# Shaping a nanobody against a winged helix-turn-helix regulator

The target, a winged helix-turn-helix transcriptional regulator from the Terrabacteria group: MDYGTCAAVCNVLSDATRLKIVDMLSCEEMCACDLLEHLEISQSTLSYHMKALTSCGLVLGEKQGPWMRYHLDTTRFEELARYIGHLSMEKEDCICEAAKRNCADSIKVNEQMEEKK

The starting binder, a 118-residue nanobody: QVQLVETGGGLVQAGGSLRLSCATSGFTSDRFIAGWYRQAPGKERELVASIFSNGVPIYADSVKGRFTISRDNAKNTISLEMNSLKPDDTAVYYCNILDLDEPGEENWGQGTQVTVSS

Co-folded model of the target and the binder:
């Protein structure tokens, strides 16, 4: 996963209804009828949200008679979560080696300024 | 209202190339997913490739390395460049564009037929 792909998937998740759908699917695989029972939205609105979620690969859908059945791609969701977590971690191989050196110098300067107060 | 017009289909020999084009009109969102889908006779419509508003593409495994999706924001067109075509790529191809902020009515055009002969 890279910055652009992560940003694109996060853009899909930037919707409260889609986040709620993901949370519901974490419990178990659900059909469209189950999702509609727990959401106050029309079938066409649900279809819209599921199209967004399936198009970015977070949700998988299969036709079951006249209804769609959905489940999370847990492997892809775990990959996203690991990537986001790694962005915030302190790392030896950080993207900005020169900035790493400059940050250390800034800390020393700030400590000297505090002592002069 | 959003309108989608697919063009560029035709008959080609296996190993050949085609370029599909999708003209979009009436769509103004900056947060979207555009995509190409295909449907072979007796099969479900399936996603072939998506492109996000930030330009990131996603491909189905069956077309990776052979197909390229792109979007020209100035011309409001979504393109699918198809190389190394196989008989299994034979289908009606449809484009679609999804506004990530606003639910809309799902509409499919007539599509464009791609036929790959052996």

The site is mostly helical. It includes one stretch of the target from G4 to R18 and another from T45 to C56, along with K63 on a strand. Residues are numbered sequentially along each chain, not by an antibody scheme.

Every structure and outcome here is computed, and none is measured. Each round is compared with the reference, meaning the best design so far.

## CDR1 and CDR3 around target N11, Y48 and S55

Q: Does the R31F variant gain or lose affinity for the target?

A: It is predicted to lose a great deal. In CDR1, R31 hydrogen-bonds to target N11, although it sits near the like charge of target R18. Phenylalanine removes that repulsion but cannot make the bond, and the variant has no reliable placement. The polar contact may matter more than the charge penalty.

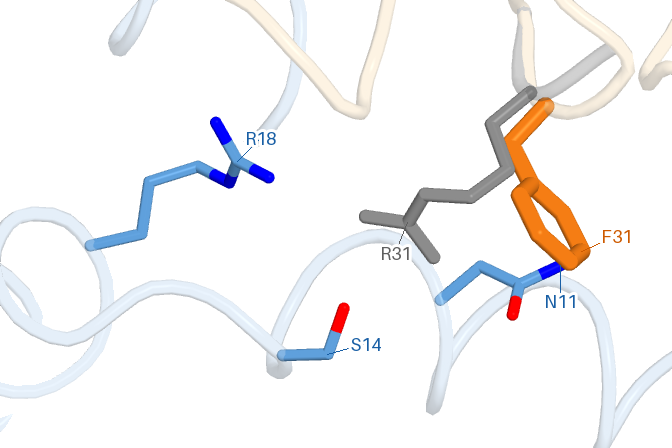
R31F, with the old side chain in gray, the new one in orange, and target N11, S14 and R18 in blue. In every panel, a dashed line is a polar contact in that particular model; a bond that most other predictions lack is treated as absent in the text.

Q: Does the nanobody bind better with L100Y?

A: No, predicted binding is far worse. L100 in CDR3 rests against target N11 and V12, while its backbone hydrogen-bonds to target R18 and Y48. With tyrosine, no convincing complex emerges, perhaps because the ring is too large for this space.

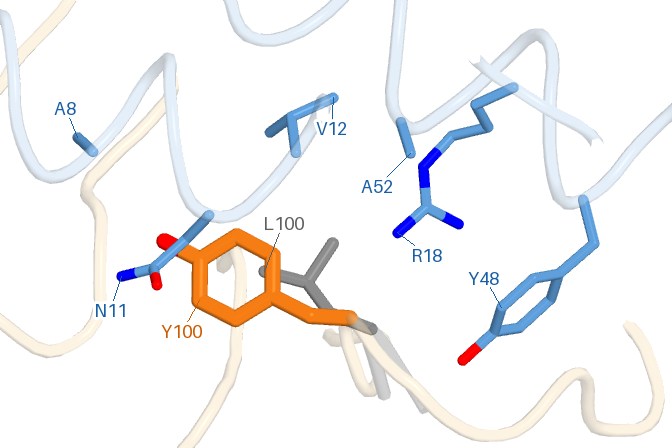
L100Y beside target N11, V12, R18 and Y48.

Q: Suppose L100Y/D101A goes in. What happens to binding?

A: Modelled binding drops sharply. The binder's D101 only grazes target Y48, and trimming it to alanine does not rescue the tyrosine: the binding orientation is again uncertain.

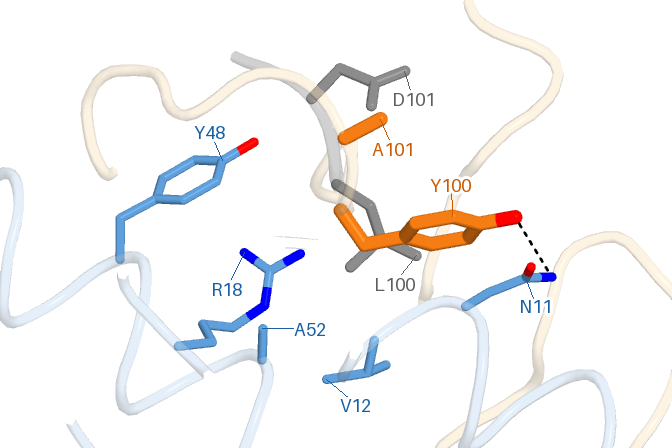
L100Y/D101A with target N11, V12, R18 and Y48.

Q: If I33H were adopted, would it be worth keeping?

A: No, predicted binding declines steeply. I33 in CDR1 lies against target S55. Histidine is flatter and more polar, and may fit there poorly, but the modelled complex is too uncertain to show how.

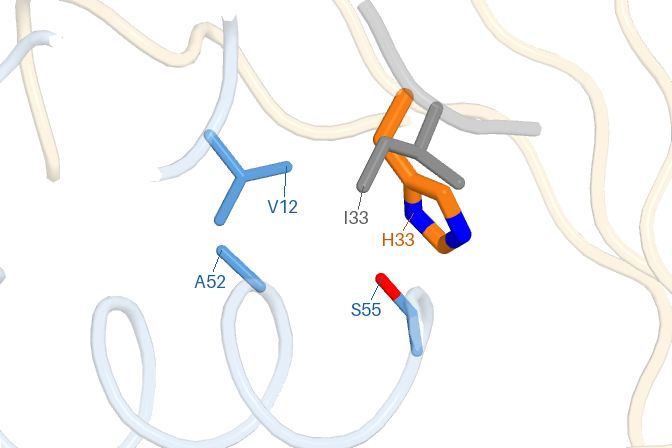
I33H near target V12, A52 and S55.

Q: How would L100D change the interaction?

A: It is expected to weaken it. Aspartate forms a salt bridge with target R18 and hydrogen-bonds to Y48, but gives up leucine's packing against target N11 and V12. Contacts gained elsewhere, including a bond from binder R31 to target S14, do not make up the difference. Taken with the tyrosine results, this suggests that a medium-sized nonpolar side chain suits the position.

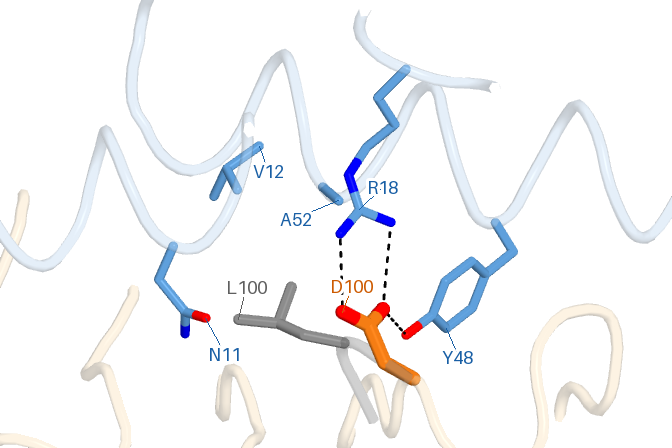
L100D among target N11, V12, R18 and Y48.

Q: Hypothetically, would E106S make binding worse or better?

A: Neither, as predicted binding stays about the same. E106 in CDR3 forms a salt bridge with target K51, and serine replaces it with a hydrogen bond, so a neutral polar partner may be enough. The starting design remains the reference.

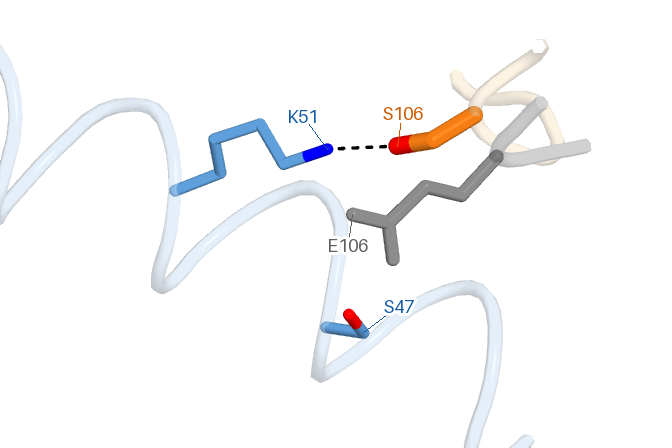
E106S next to target S47 and K51.

## The loops along target G4 to N11 and Y48 to C56

Q: Does the V56T/E102K variant gain or lose affinity?

A: It gains predicted affinity and becomes the reference. In CDR2, T56 keeps valine's contacts with target G4 and T5, reaches A8, and adds a hydrogen bond to the G4 backbone. Threonine has much the same shape as valine but carries a hydroxyl, which suits an accessible backbone.

In CDR3, K102 only brushes target Y48, where E102 makes a backbone hydrogen bond, and binder L100 loses its contacts with target V12 and R18. T56 offers a plausible explanation, but the gain belongs to the pair.

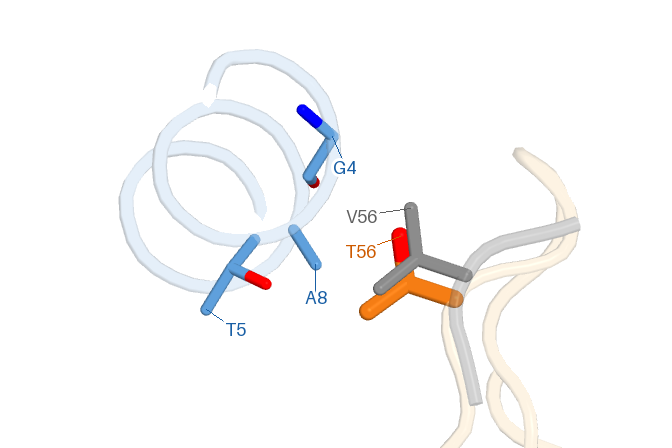
V56T alongside target G4, T5 and A8.

Q: Does the nanobody bind better with I58T/G104K/E106P?

A: No, it is predicted to bind far worse. In CDR2, T58 loses isoleucine's packing against target C56. In CDR3, P106 gives up the salt bridge to target K51 and a hydrogen bond to S47, while position 104 stays marginal. The binder shifts, and its S50 and T56 lose contacts too. The damage cannot be assigned to any one substitution.

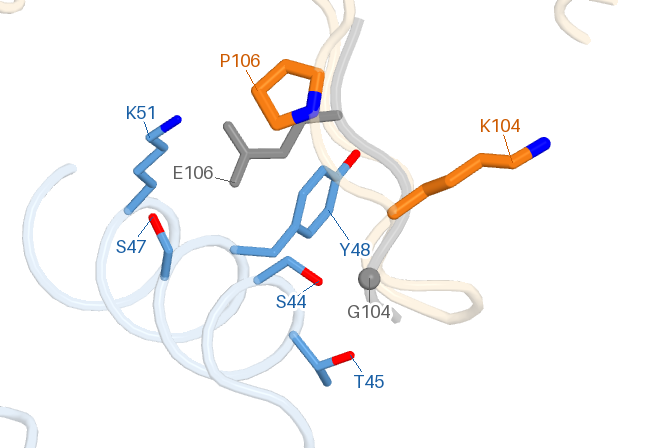
E106P and G104K with target S44, S47, Y48 and K51.

Q: Suppose R31L/I33Q is introduced. What happens to binding?

A: Computed binding falls a long way, leaving no dependable picture of the complex. In the reference, R31 hydrogen-bonds to both the side chain and backbone of target N11, and I33 sits against target A52 and S55. Leucine cannot make those bonds, and glutamine puts an amide at a packing position. Either could be responsible.

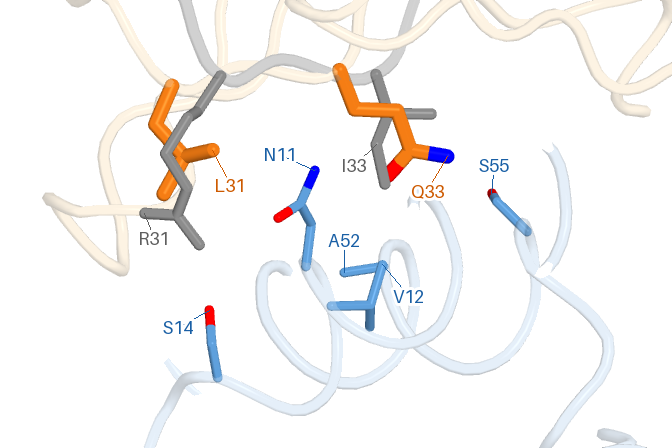
R31L/I33Q facing target N11, S14, A52 and S55.

Q: If D99N/P103I/E105N were adopted, would it be worth keeping?

A: Yes, predicted binding improves, and all three CDR3 substitutions join the reference. The contacts do not explain why. N99 keeps the backbone hydrogen bond to target Y48, I103 meets target Y48 and H49 just as proline does, and N105 remains at the fringe. Binder L100 and E106 even lose hydrogen bonds.

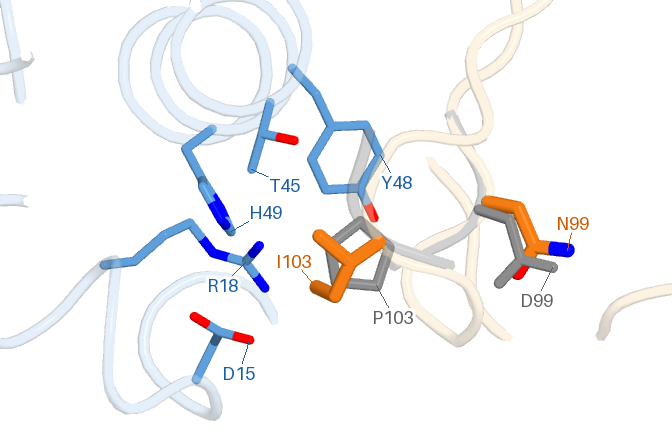
P103I and D99N near target R18, T45, Y48 and H49.

Q: How would T56V/I103P change the interaction?

A: It would weaken it, according to the prediction. V56 lacks threonine's hydrogen bond to target G4 and its contact with A8, while P103 keeps target Y48 but loses H49. Binder L100 recovers earlier contacts without offsetting the loss. Both positions revert together, so their effects are not separated here.

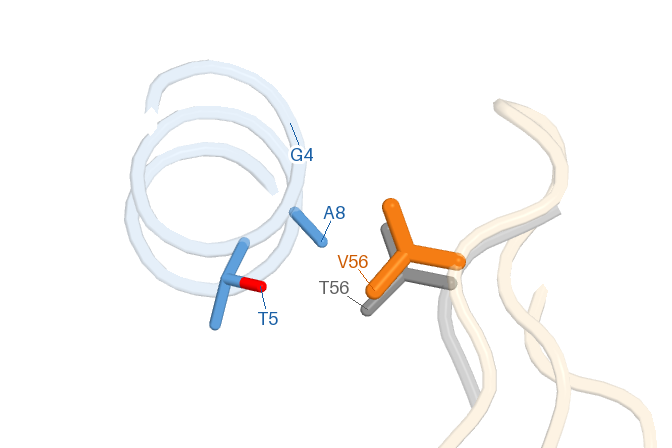
T56V beside target G4, T5 and A8.

Q: Hypothetically, would I103P alone make binding worse or better?

A: Worse, in the model. Proline again touches target Y48 without H49, and binder F52 and E106 lose some packing, although binder Y37 and L100 gain some. This round isolates a benefit of I103, which stays. Isoleucine may cover the two target rings better, or free the loop from proline's backbone constraint.

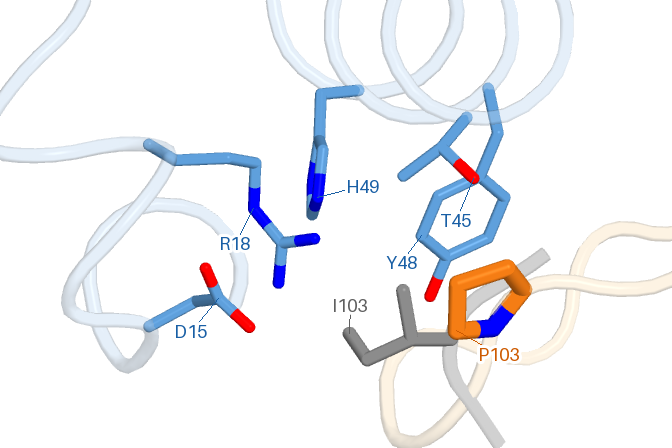
I103P with target T45, Y48 and H49.

## CDR1 and CDR2 around target A8, S55 and C56

Q: Does the I33L variant gain or lose affinity?

A: It loses predicted affinity by a wide margin. Leucine keeps the contact with target S55 but not with A52, and binder F52 and E106 also lose packing. New contacts from binder R31 and Y37 do not compensate. Since leucine fares badly, as do the variants carrying histidine or glutamine, the position seems to need isoleucine's particular branching as well as its nonpolar character.

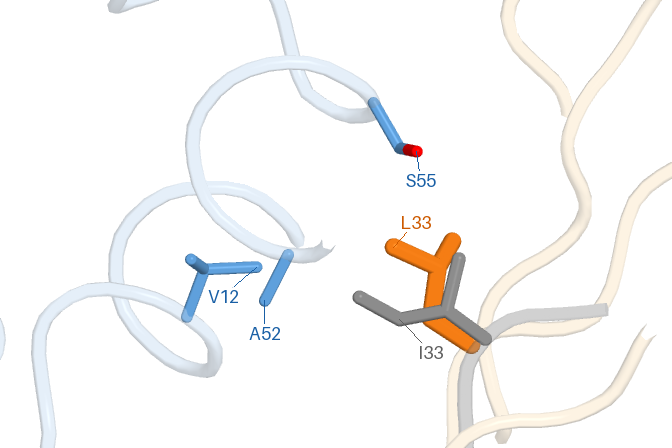
I33L near target V12, A52 and S55.

Q: Does the nanobody bind better with S50N/F52K?

A: No, modelled binding is much worse, with no trustworthy docking arrangement. In CDR2, S50 hydrogen-bonds to the backbone of target S55, and F52 covers target A8, V12, S55 and C56. Lysine would bring a charge onto that largely nonpolar patch, and asparagine may crowd serine's space, though neither is tested alone.

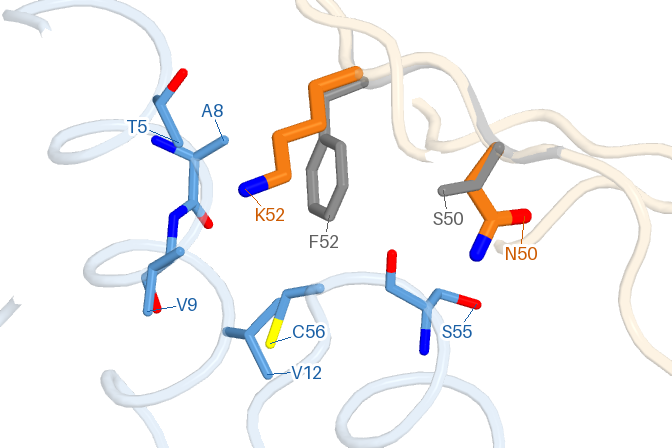
S50N/F52K, laid onto the earlier design's pose, with target A8, V12, S55 and C56.

Q: Suppose S50L/S53T/N54T goes in. What happens to binding?

A: Predicted binding decreases greatly, and the variant cannot be placed with confidence. Binder S50 and N54 hydrogen-bond to the target backbone at S55 and G4 respectively, while S53 only skims target N11. Leucine has no hydroxyl and threonine has less reach than asparagine, so losing those bonds is one possible cause.

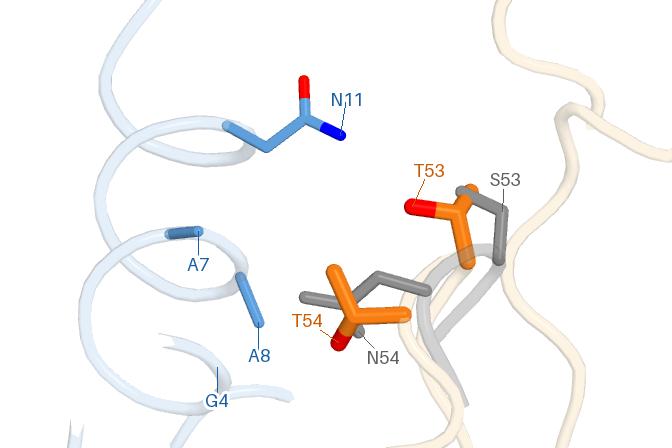
S53T and N54T, laid onto the earlier design's pose, with target G4, A7, A8 and N11.

Q: If I58F were adopted, would it be worth keeping?

A: Yes, computed binding improves, and F58 enters the reference. Isoleucine contacts target C56, whereas phenylalanine also reaches T5 and A8. The broader coverage probably outweighs the loss of binder R31's bond to the target N11 backbone. That reading also fits the poor showing of the variant containing the smaller T58.

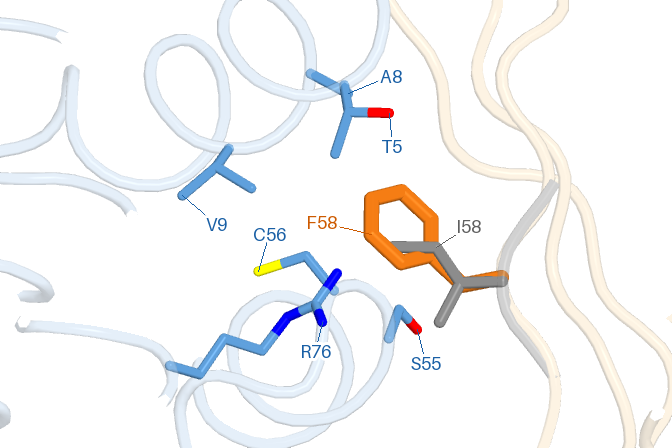
I58F among target T5, A8, V9 and C56.

Q: How would F52L/G104D change the interaction?

A: It is predicted to weaken it severely, so the reference stands. L52 retains target A8 and C56 but loses the ring's contact with V12, and binder T56 loses its hold on target G4. D104, like glycine, hardly meets target Y48. The contacts point toward position 52, but replacing a flexible glycine could also disturb CDR3.

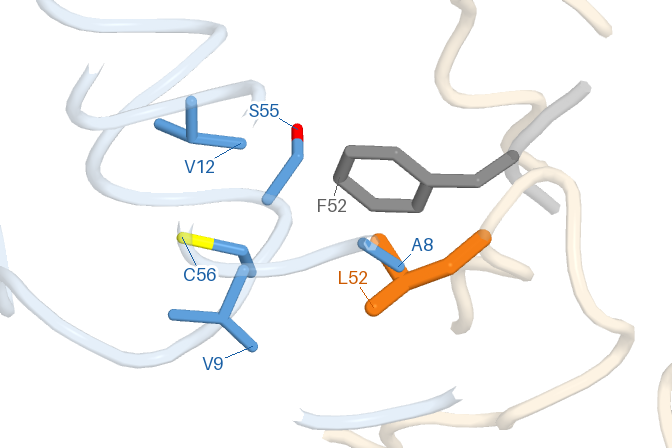
F52L beside target A8, V12, S55 and C56.

## The whole interface

The best design carries V56T/I58F/D99N/E102K/P103I/E105N. It is predicted to bind far better than the start, and its interface is modelled with confidence.

Its sequence: QVQLVETGGGLVQAGGSLRLSCATSGFTSDRFIAGWYRQAPGKERELVASIFSNGTPFYADSVKGRFTISRDNAKNTISLEMNSLKPDDTAVYYCNILNLDKIGNENWGQGTQVTVSS

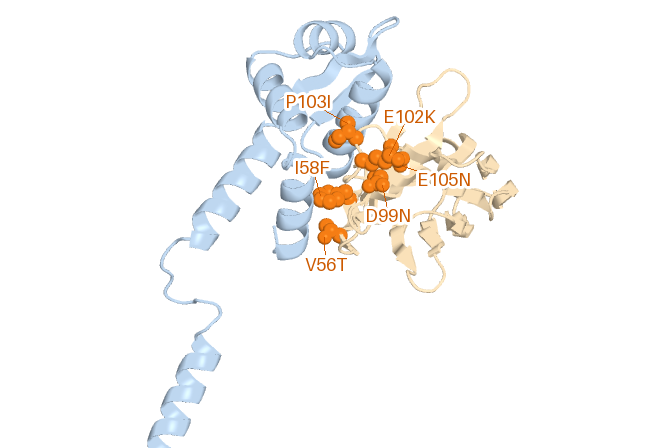
The final complex, with the target in pale blue, the binder in pale orange, and side chains that differ from the start as orange spheres.

The predictions favor aromatic coverage of target T5, A8, V12 and C56, supplied by binder F52 and F58. Around those rings, the small polar residues S50, N54 and T56 hydrogen-bond to the target backbone, although T56 shows its gain only together with K102. In CDR1, the favored residues are isoleucine at 33, against target A52 and S55, and arginine at 31, bonding to target N11 and S14.

In CDR3, the predictions favor isoleucine over proline at 103, against target Y48 and H49, with binder L98 and the N99 backbone also engaging Y48. Position 106 offers a polar partner to target K51, and glutamate and serine serve about equally. Framework E44 and W108 contact target K63 and K51 respectively, but neither is varied.

The changes to avoid, by these predictions, are phenylalanine at 31, tyrosine or aspartate in place of L100, and even a conservative swap at 33. Combinations that replace S50 or F52 also fare badly. Overall, the modelled interface rewards side chains whose shape fits the surface, and an added salt bridge does not necessarily repay lost packing.